The target is a DUF1653 domain-containing protein from Negativicutes, possibly just one domain of it: MKPLLHFIESRGFFCIYLLCYNGKKEERAMERALPKAGETWLHFKNKRYEIIACPVIHSETREQYCVYKALYGDGGIYCRPLDMFMSEVDHVKYPDVRQKYRFEKIGK

The starting binder is a 121-residue nanobody: QVQLVESGGGLVQAGGSLRLSCTASGYTGIISRTAWYRQAPGKERELVAAIQLSGATTYADSVKGRFTISRDNTKNTVSLQMDSLKPEDTAVYYCNARIISDKKGRLRSFWGQGTQVTVSS

Here is the predicted structure of the unmutated complex.
Amino acid sequence: MKPLLHFIESRGFFCIYLLCYNGKKEERAMERALPKAGETWLHFKNKRYEIIACPVIHSETREQYCVYKALYGDGGIYCRPLDMFMSEVDHVKYPDVRQKYRFEKIGK
Amino acid sequence: QVQLVESGGGLVQAGGSLRLSCTASGYTGIISRTAWYRQAPGKERELVAAIQLSGATTYADSVKGRFTISRDNTKNTVSLQMDSLKPEDTAVYYCNARIISDKKGRLRSFWGQGTQVTVSS
Repeated sequence: MKPLLHFIESRGFFCIYLLCYNGKKEERAMERALPKAGETWLHFKNKRYEIIACPVIHSETREQYCVYKALYGDGGIYCRPLDMFMSEVDHVKYPDVRQKYRFEKIGK
Repeated sequence: QVQLVESGGGLVQAGGSLRLSCTASGYTGIISRTAWYRQAPGKERELVAAIQLSGATTYADSVKGRFTISRDNTKNTVSLQMDSLKPEDTAVYYCNARIISDKKGRLRSFWGQGTQVTVSS
């Protein structure tokens, strides 16, 4: 809260909430383990992929990628910028999708 | 502790300009993407502009040609130059950074506290 957010002034409730999410705590830190080779990950359209290599570093730009193989169809191999692979589902475009991230690790 | 500090917001007349800055500190690893988002009262937070480590940029259609995102790696600063401002650009602007750490194999995402931009007509 407050925190929020920035804080909301009609308070009451703000005193404790304001400081709890003065932006620095929860909103400032989200952490996910990177994909590792051999893991199986689920795309939000219910398609499964095996991680082939991650991170893969573009030798010129130094941008990091995830390389992954479809576990369906002809087994195509794809790459995507790592932060885009790890990004959240656009729930405005896909309001019925329950999965938070575009790709989520399955199993262990 | 990772901190993203925004600056440069304020009140400006329509047609005017502002330059927002976001400075990152207290992190280890590599910033893979820095972006500006904005949220107007009663609306959802929306992407305004982003810059990748590669230098590739992305802009919302509503700001193309008016806003320019840029990065100064020597100062760990990402700026948003906002020209030809309209009342519709009024919002709280937030800096967002995605940071990748090789040592732990983790992607972390951080937000600043936001800076108010108010464009009066």

The target site includes a helix (Leu82, Asp83, Met84, Met86), a strand from Ala29 to Ala33, and nearby residues such as Leu34, Glu63 and Gln64. Initially, all three binder CDRs touch the target's Asp83, and CDR3 pairs its backbone with the strand. Numbering is sequential along each chain and follows no antibody scheme.

All structures and mutation effects here are computed, not measured. Each variant is made from, and compared with, the best design so far, called the working design.

## Variant 1: Gln52Phe

The Gln52Phe mutant is predicted to bind less tightly than the working design. Gln52, in CDR2, hydrogen-bonds to the target's Glu63 and Asp83. Phenylalanine can make neither bond, which may explain why the variant has no reliable placement. Gln52 stays.

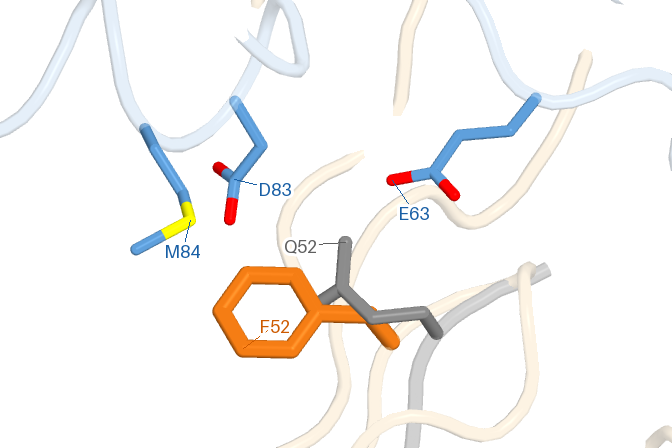
Gln52Phe beside target Glu63, Asp83 and Met84, with the old side chain gray, the new one orange and target residues blue. In every panel, a dashed line is a polar contact in that particular model; only those that persist from model to model count as bonds in the text.

## Variant 2: Arg98Tyr

Arg98Tyr improves predicted binding. In CDR3, arginine touches only the target's Asp83, whereas the tyrosine ring spreads across Asp83, Met86 and Ser87, plausibly covering the helix better. The binder repositions: its Arg33 gains a backbone hydrogen bond to Asp83 and its Arg45 a salt bridge to target Glu88, while CDR2 loses contacts with target Thr61, Arg62 and Glu63. Tyr98 is carried forward.

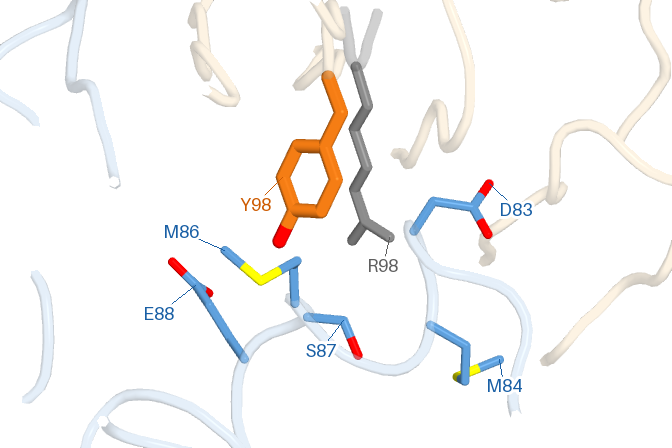
Arg98Tyr with target Asp83, Met86, Ser87 and Glu88.

## Variant 3: Arg106Ile

The modeled complex suggests that Arg106Ile tightens binding. This CDR3 position trades a salt bridge with the target's Glu31 for nonpolar contact with the same residue. Exposed salt bridges often contribute little, and a beta-branched side chain may suit the extended backbone here. Ile106 joins the working design.

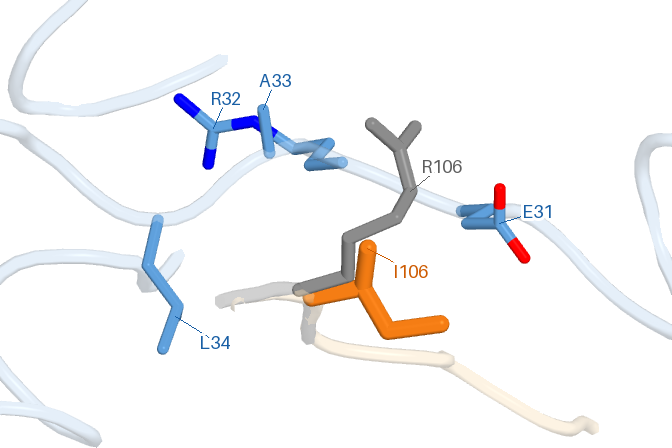
Arg106Ile with target Glu31, Arg32, Ala33 and Leu34.

## Variant 4: Gln52Phe

On this background, Gln52Phe leaves the predicted stability of the complex about the same. Gln52 now hydrogen-bonds only to the target's Asp83 and lies against Asp83 and Met84. Phenylalanine keeps both packing contacts as the binder resettles. With the bond to target Glu63 already gone, there is probably less to lose than before. The mutation is not adopted.

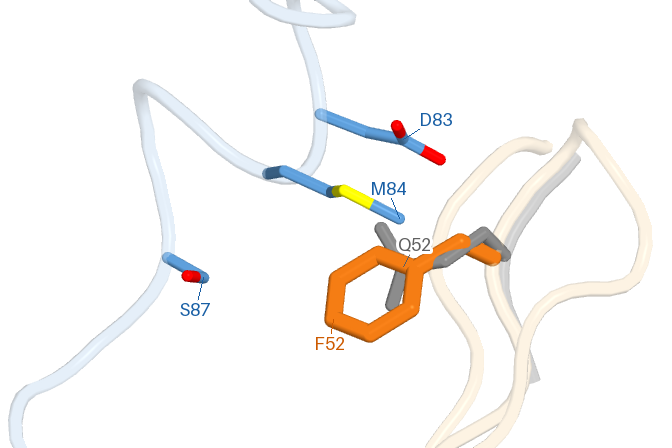
Gln52Phe with target Asp83, Met84 and Ser87.

## Variant 5: Leu53Thr

With Leu53Thr, much of the predicted affinity is lost. Leu53, in CDR2, hydrogen-bonds to the target's Asp83 through its backbone, which threonine could do too. Yet the variant cannot be placed with confidence, and the contacts do not explain why. Leu53 stays.

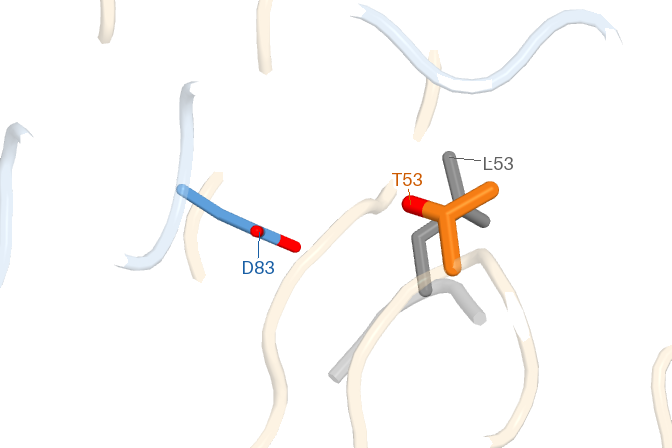
Leu53Thr beside target Asp83.

## Variant 6: Ser32Phe, Tyr98Lys, Leu107Asp

Together, Ser32Phe, Tyr98Lys and Leu107Asp are predicted to reduce affinity sharply. In the working design, Ser32 of CDR1 touches the target's Asp83, Tyr98 covers the helix, and Leu107 of CDR3 rests against target Met86. Adding bulk at the first site and charges at the other two leaves no dependable complex. No single mutation can be blamed, and all are dropped.

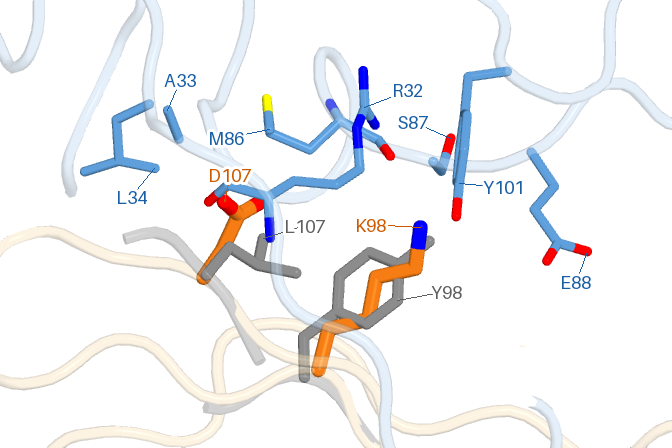
Leu107Asp and Tyr98Lys overlaid on the working design's pose, with target Arg32, Leu34, Met86 and Ser87.

## Variant 7: Arg33Lys

The Arg33Lys mutant is expected to bind far more weakly. Arg33, in CDR1, touches the target's Asp83 and Ser87 and bonds to Asp83 through its backbone. Lysine forms a salt bridge with Asp83 but loses the backbone bond and Ser87. The binder moves, with CDR2 reaching target Arg62 and Glu63 and binder Ser32 leaving Asp83. The new charge pair apparently cannot make up for that rearrangement. Arg33 stays.

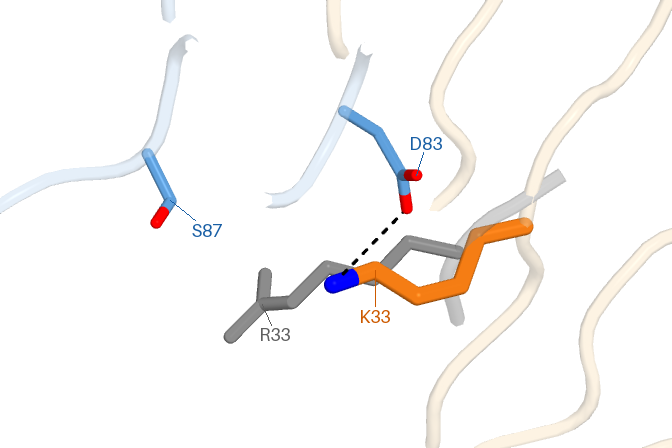
Arg33Lys with target Asp83 and Ser87.

## Variant 8: Leu107Glu

Leu107Glu gives much poorer predicted binding. Leu107 pairs its backbone with the target's Arg32 and sets its side chain against Met86. With glutamate, no credible arrangement emerges, probably because a carboxylate is costly to bury beside methionine and near the acidic Asp83. Leu107 stays.

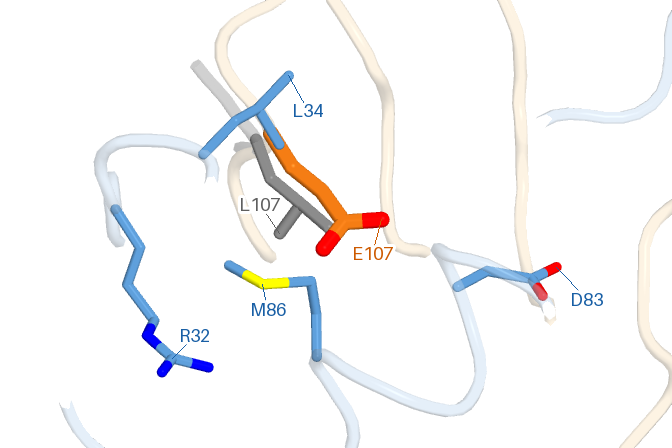
Leu107Glu overlaid on the working design's pose, with target Arg32, Leu34, Asp83 and Met86.

## Variant 9: Ile100Val

Modeling suggests that Ile100Val greatly loosens binding. Ile100, in CDR3, contacts the target's Leu34 and Leu82. Valine is only one carbon smaller, yet the variant has no trustworthy placement. A close hydrophobic fit may be needed, though the effect is surprisingly large for so small a change. Ile100 stays.

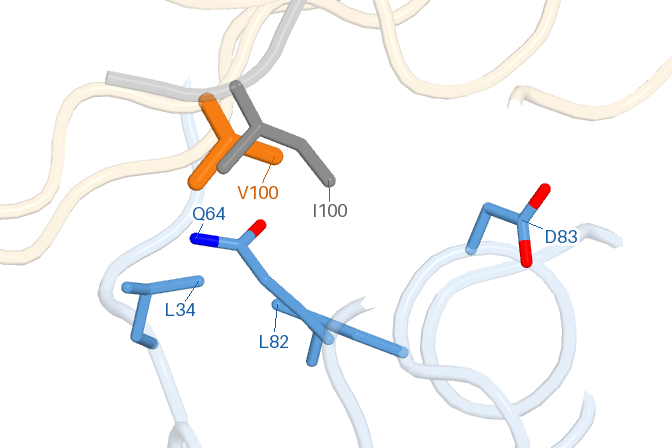
Ile100Val with target Leu34, Gln64, Leu82 and Asp83.

## Variant 10: Tyr98Thr, Asp102Gly, Leu107Tyr

The combination of Tyr98Thr, Asp102Gly and Leu107Tyr destabilizes the modeled complex. Of the target residues under Tyr98, threonine keeps only Asp83. Gly102 gives up aspartate's hydrogen bond to target Gln64 and merely grazes the surface. Tyr107 keeps the strand pairing and touches target Met30, Arg32, Asp83 and Met86, but the binder shifts and its Arg33 loses the backbone bond to Asp83. The individual effects cannot be separated, and none of the three is kept.

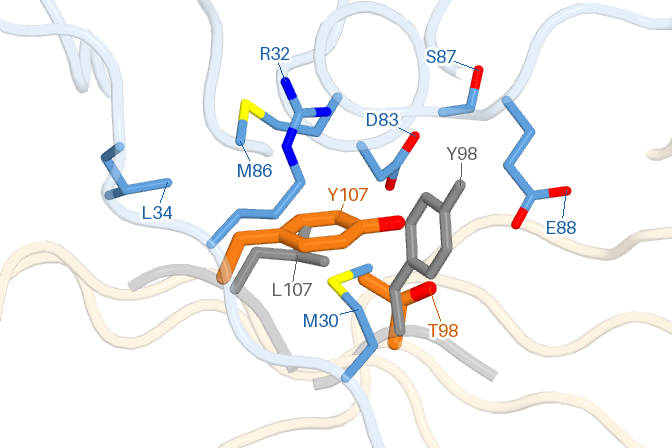
Leu107Tyr and Tyr98Thr with target Met30, Arg32, Asp83, Met86 and Ser87.

## Variant 11: Asp102Ile

With Asp102Ile, predicted affinity rises. This CDR3 position exchanges its hydrogen bond to the target's Gln64 for packing against Pro55 and Gln64. Covering the nonpolar proline ring seems to be worth more than the polar bond. Ile102 is carried forward.

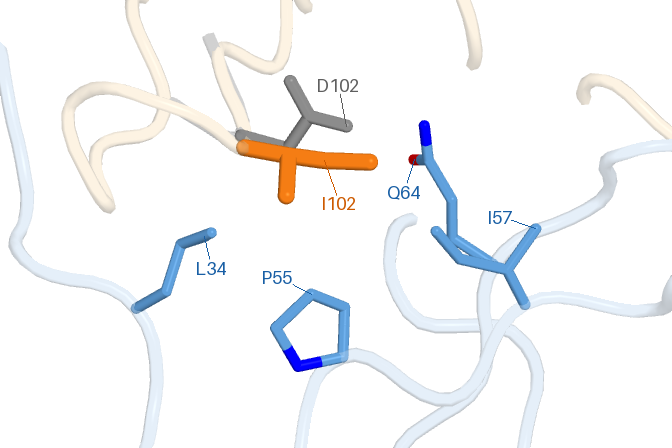
Asp102Ile with target Leu34, Pro55, Ile57 and Gln64.

## Variant 12: Leu107Ser

Leu107Ser is predicted to reduce affinity greatly. Serine keeps the backbone bond to the target's Arg32 but loses Met86. The binder shifts, and its Arg33 comes away from target Asp83 and Ser87, despite new polar contacts with target Glu27 and Glu88 elsewhere. Strand pairing alone appears insufficient without a hydrophobic side chain here. Leu107 stays.

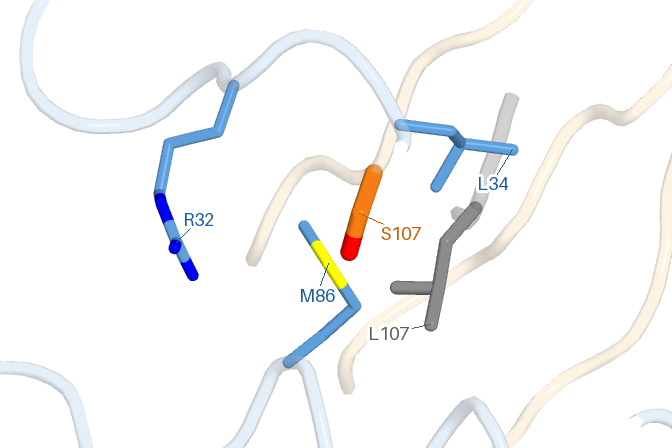
Leu107Ser with target Arg32, Leu34 and Met86.

## Variant 13: Ile30Thr, Gln52Phe, Leu53Thr

The mutant carrying Ile30Thr, Gln52Phe and Leu53Thr is expected to bind more tightly. In CDR1, where Ile30 has no consistent contact, threonine hydrogen-bonds to the target's Gln64. Phe52 gives up glutamine's bond to Asp83 but extends its packing from Asp83 and Met84 to Ser87. Thr53 loses leucine's contact with target Glu63, keeps the backbone bond to Asp83 and adds a hydroxyl bond to it. Binder Tyr98, Leu107 and Ser109 also gain contact with target Met30, while a few contacts elsewhere lapse.

On earlier backgrounds, Gln52Phe alone is neutral at best and Leu53Thr alone is very unfavorable, so context evidently matters. Thr53 may replace the side-chain bond that Gln52 gives up, but no mutation can be credited individually. All three enter the working design.

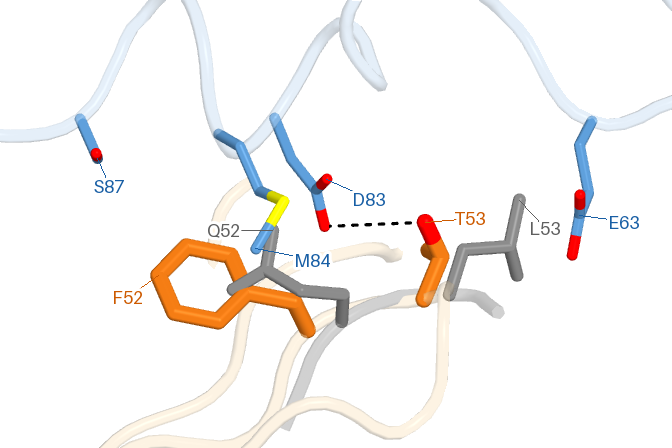
Gln52Phe and Leu53Thr with target Glu63, Asp83, Met84 and Ser87.

## Variant 14: Gly105Val

Gly105Val makes predicted binding poorer. Valine retains this CDR3 position's backbone bond to the target's Leu34 and adds packing against it, but binder Tyr98 and Leu107 lose target Met30. The loop may need glycine's conformational freedom to seat properly. Gly105 stays.

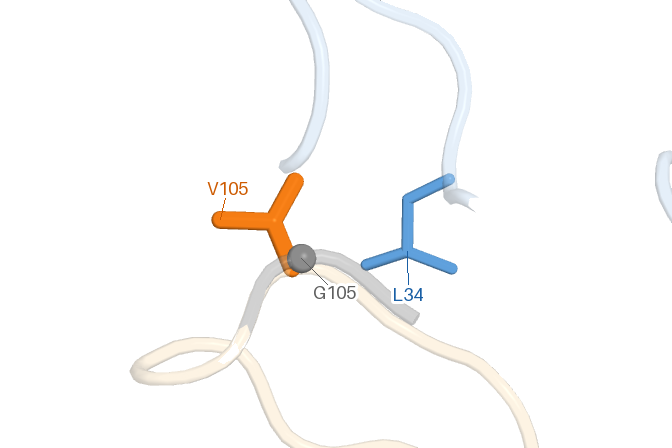
Gly105Val beside target Leu34.

## Variant 15: Thr30Tyr, Phe52Tyr, Ile100His

The model suggests that Thr30Tyr, Phe52Tyr and Ile100His together loosen binding. Tyr30 touches the target's Gln64 without threonine's hydrogen bond, and Tyr52 loses target Ser87. His100 bonds to Gln64 and keeps Leu82, but loses Leu34. That fits a preference for a hydrophobic residue at 100, though this variant does not isolate it. All three are dropped.

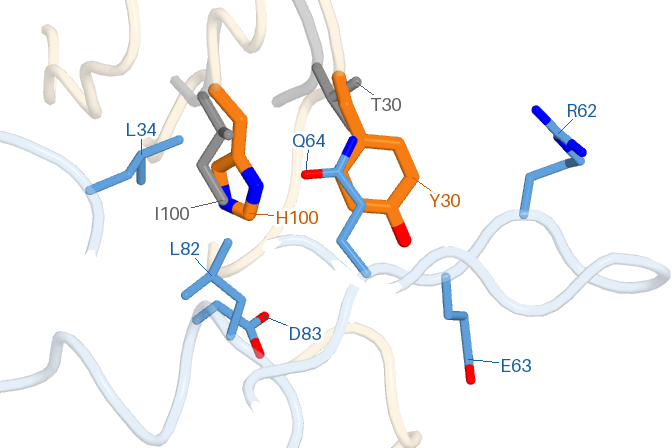
Ile100His and Thr30Tyr with target Leu34, Gln64 and Leu82.

## Variant 16: Leu107Pro

Leu107Pro strongly destabilizes the predicted complex. Leu107 now contacts the target's Met30 and Met86 while pairing with Arg32. Proline lacks a backbone NH and fits strands poorly, so it probably disrupts both pairing and packing. No convincing binding mode is found, and Leu107 stays.

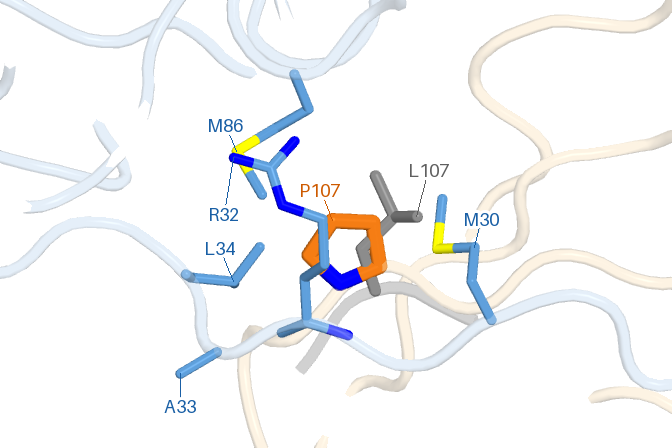
Leu107Pro overlaid on the working design's pose, with target Met30, Arg32 and Met86.

## Variant 17: Thr53Ser

With Thr53Ser, predicted affinity is essentially neither gained nor lost. Serine keeps both the backbone and hydroxyl bonds to the target's Asp83 and gives up threonine's packing against it. The methyl group therefore looks dispensable. The working design keeps Thr53.

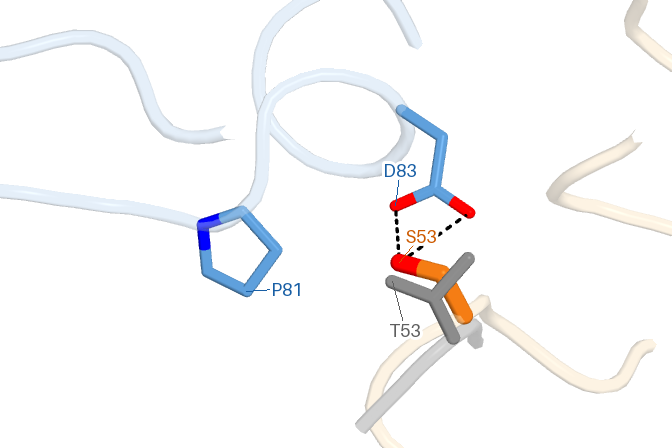
Thr53Ser with target Pro81 and Asp83.

## Variant 18: Phe52Leu

Phe52Leu is predicted to reduce affinity. Leucine still touches the target's Asp83 and Met84 but misses Ser87, and binder Thr30 loses its bond to target Gln64. Several contacts form elsewhere, including one between binder Arg33 and Ser87, but apparently they do not replace the broader ring. Phe52 stays.

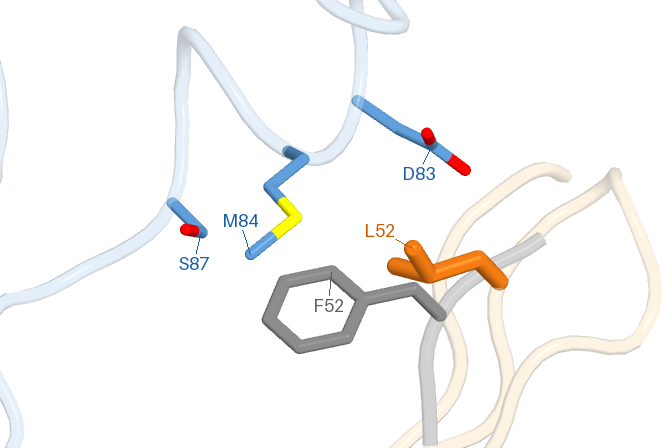
Phe52Leu with target Asp83, Met84 and Ser87.

## Variant 19: Arg33Glu, Thr53Ser, Ser54Asn

The mutant carrying Arg33Glu, Thr53Ser and Ser54Asn is expected to bind less tightly. Glu33 and Ser53 preserve their hydrogen bonds to the target's Asp83, and Asn54 in CDR2 rests against target Pro81, which serine only brushes. However, binder Tyr98 loses Asp83 and Ser87, and binder Leu107 loses target Met30. Thr53Ser alone is about neutral, so suspicion falls on the other two, particularly the negative charge placed beside Asp83. None is kept.

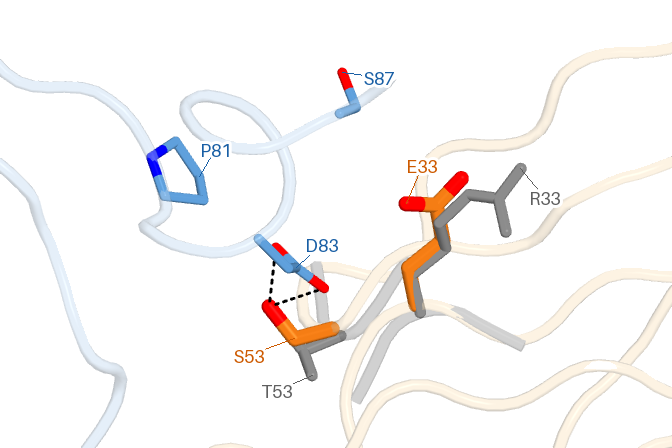
Thr53Ser and Arg33Glu with target Pro81, Asp83 and Ser87.

## The resulting design

The best design is variant 13, which carries Ile30Thr, Gln52Phe, Leu53Thr, Arg98Tyr, Asp102Ile and Arg106Ile. It is predicted to bind far better than the starting nanobody, with a confidently modeled interface.

Its sequence is: QVQLVESGGGLVQAGGSLRLSCTASGYTGTISRTAWYRQAPGKERELVAAIFTSGATTYADSVKGRFTISRDNTKNTVSLQMDSLKPEDTAVYYCNAYIISIKKGILRSFWGQGTQVTVSS

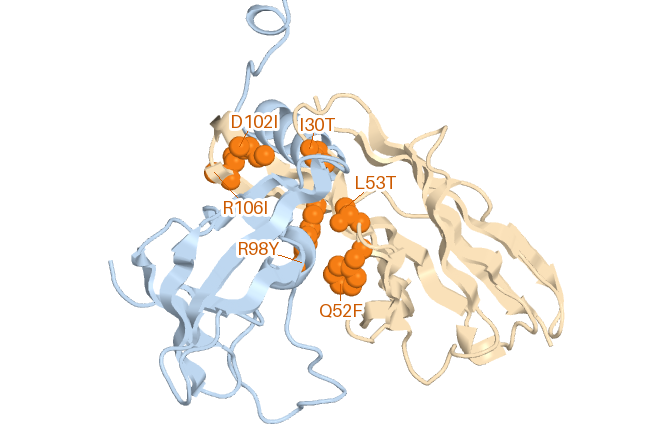
The whole final complex, with the target pale blue, the binder pale orange and side chains that differ from the start as orange spheres.

## What this target wants

At the target's helix, the predictions favor surrounding Asp83 with hydrogen bonds and aromatic packing. Binder Arg33 and Thr53 supply backbone bonds, and position 53 adds a hydroxyl, from either threonine or serine. Tyr98 and Phe52 cover the adjoining surface out to Ser87. The preferences at 52 and 53 depend on context, and they arrive together with Thr30, which bonds to target Gln64.

Along the target's strand, the predictions favor CDR3 backbone pairing through Gly105, Leu107 and Ser109, supported by hydrophobic side chains. Leu107 sits against target Met30 and Met86, Ile100 against Leu34 and Leu82, Ile102 against Pro55, Ile57 and Gln64, and Ile106 against Glu31.

The predictions argue against acidic, small polar or proline residues at binder position 107, shortening Ile100, putting valine at 105, and replacing Arg33, even with lysine. Salt bridges are a poor guide here: predicted binding improves when the one at 106 is removed and falls sharply when lysine forms one at 33.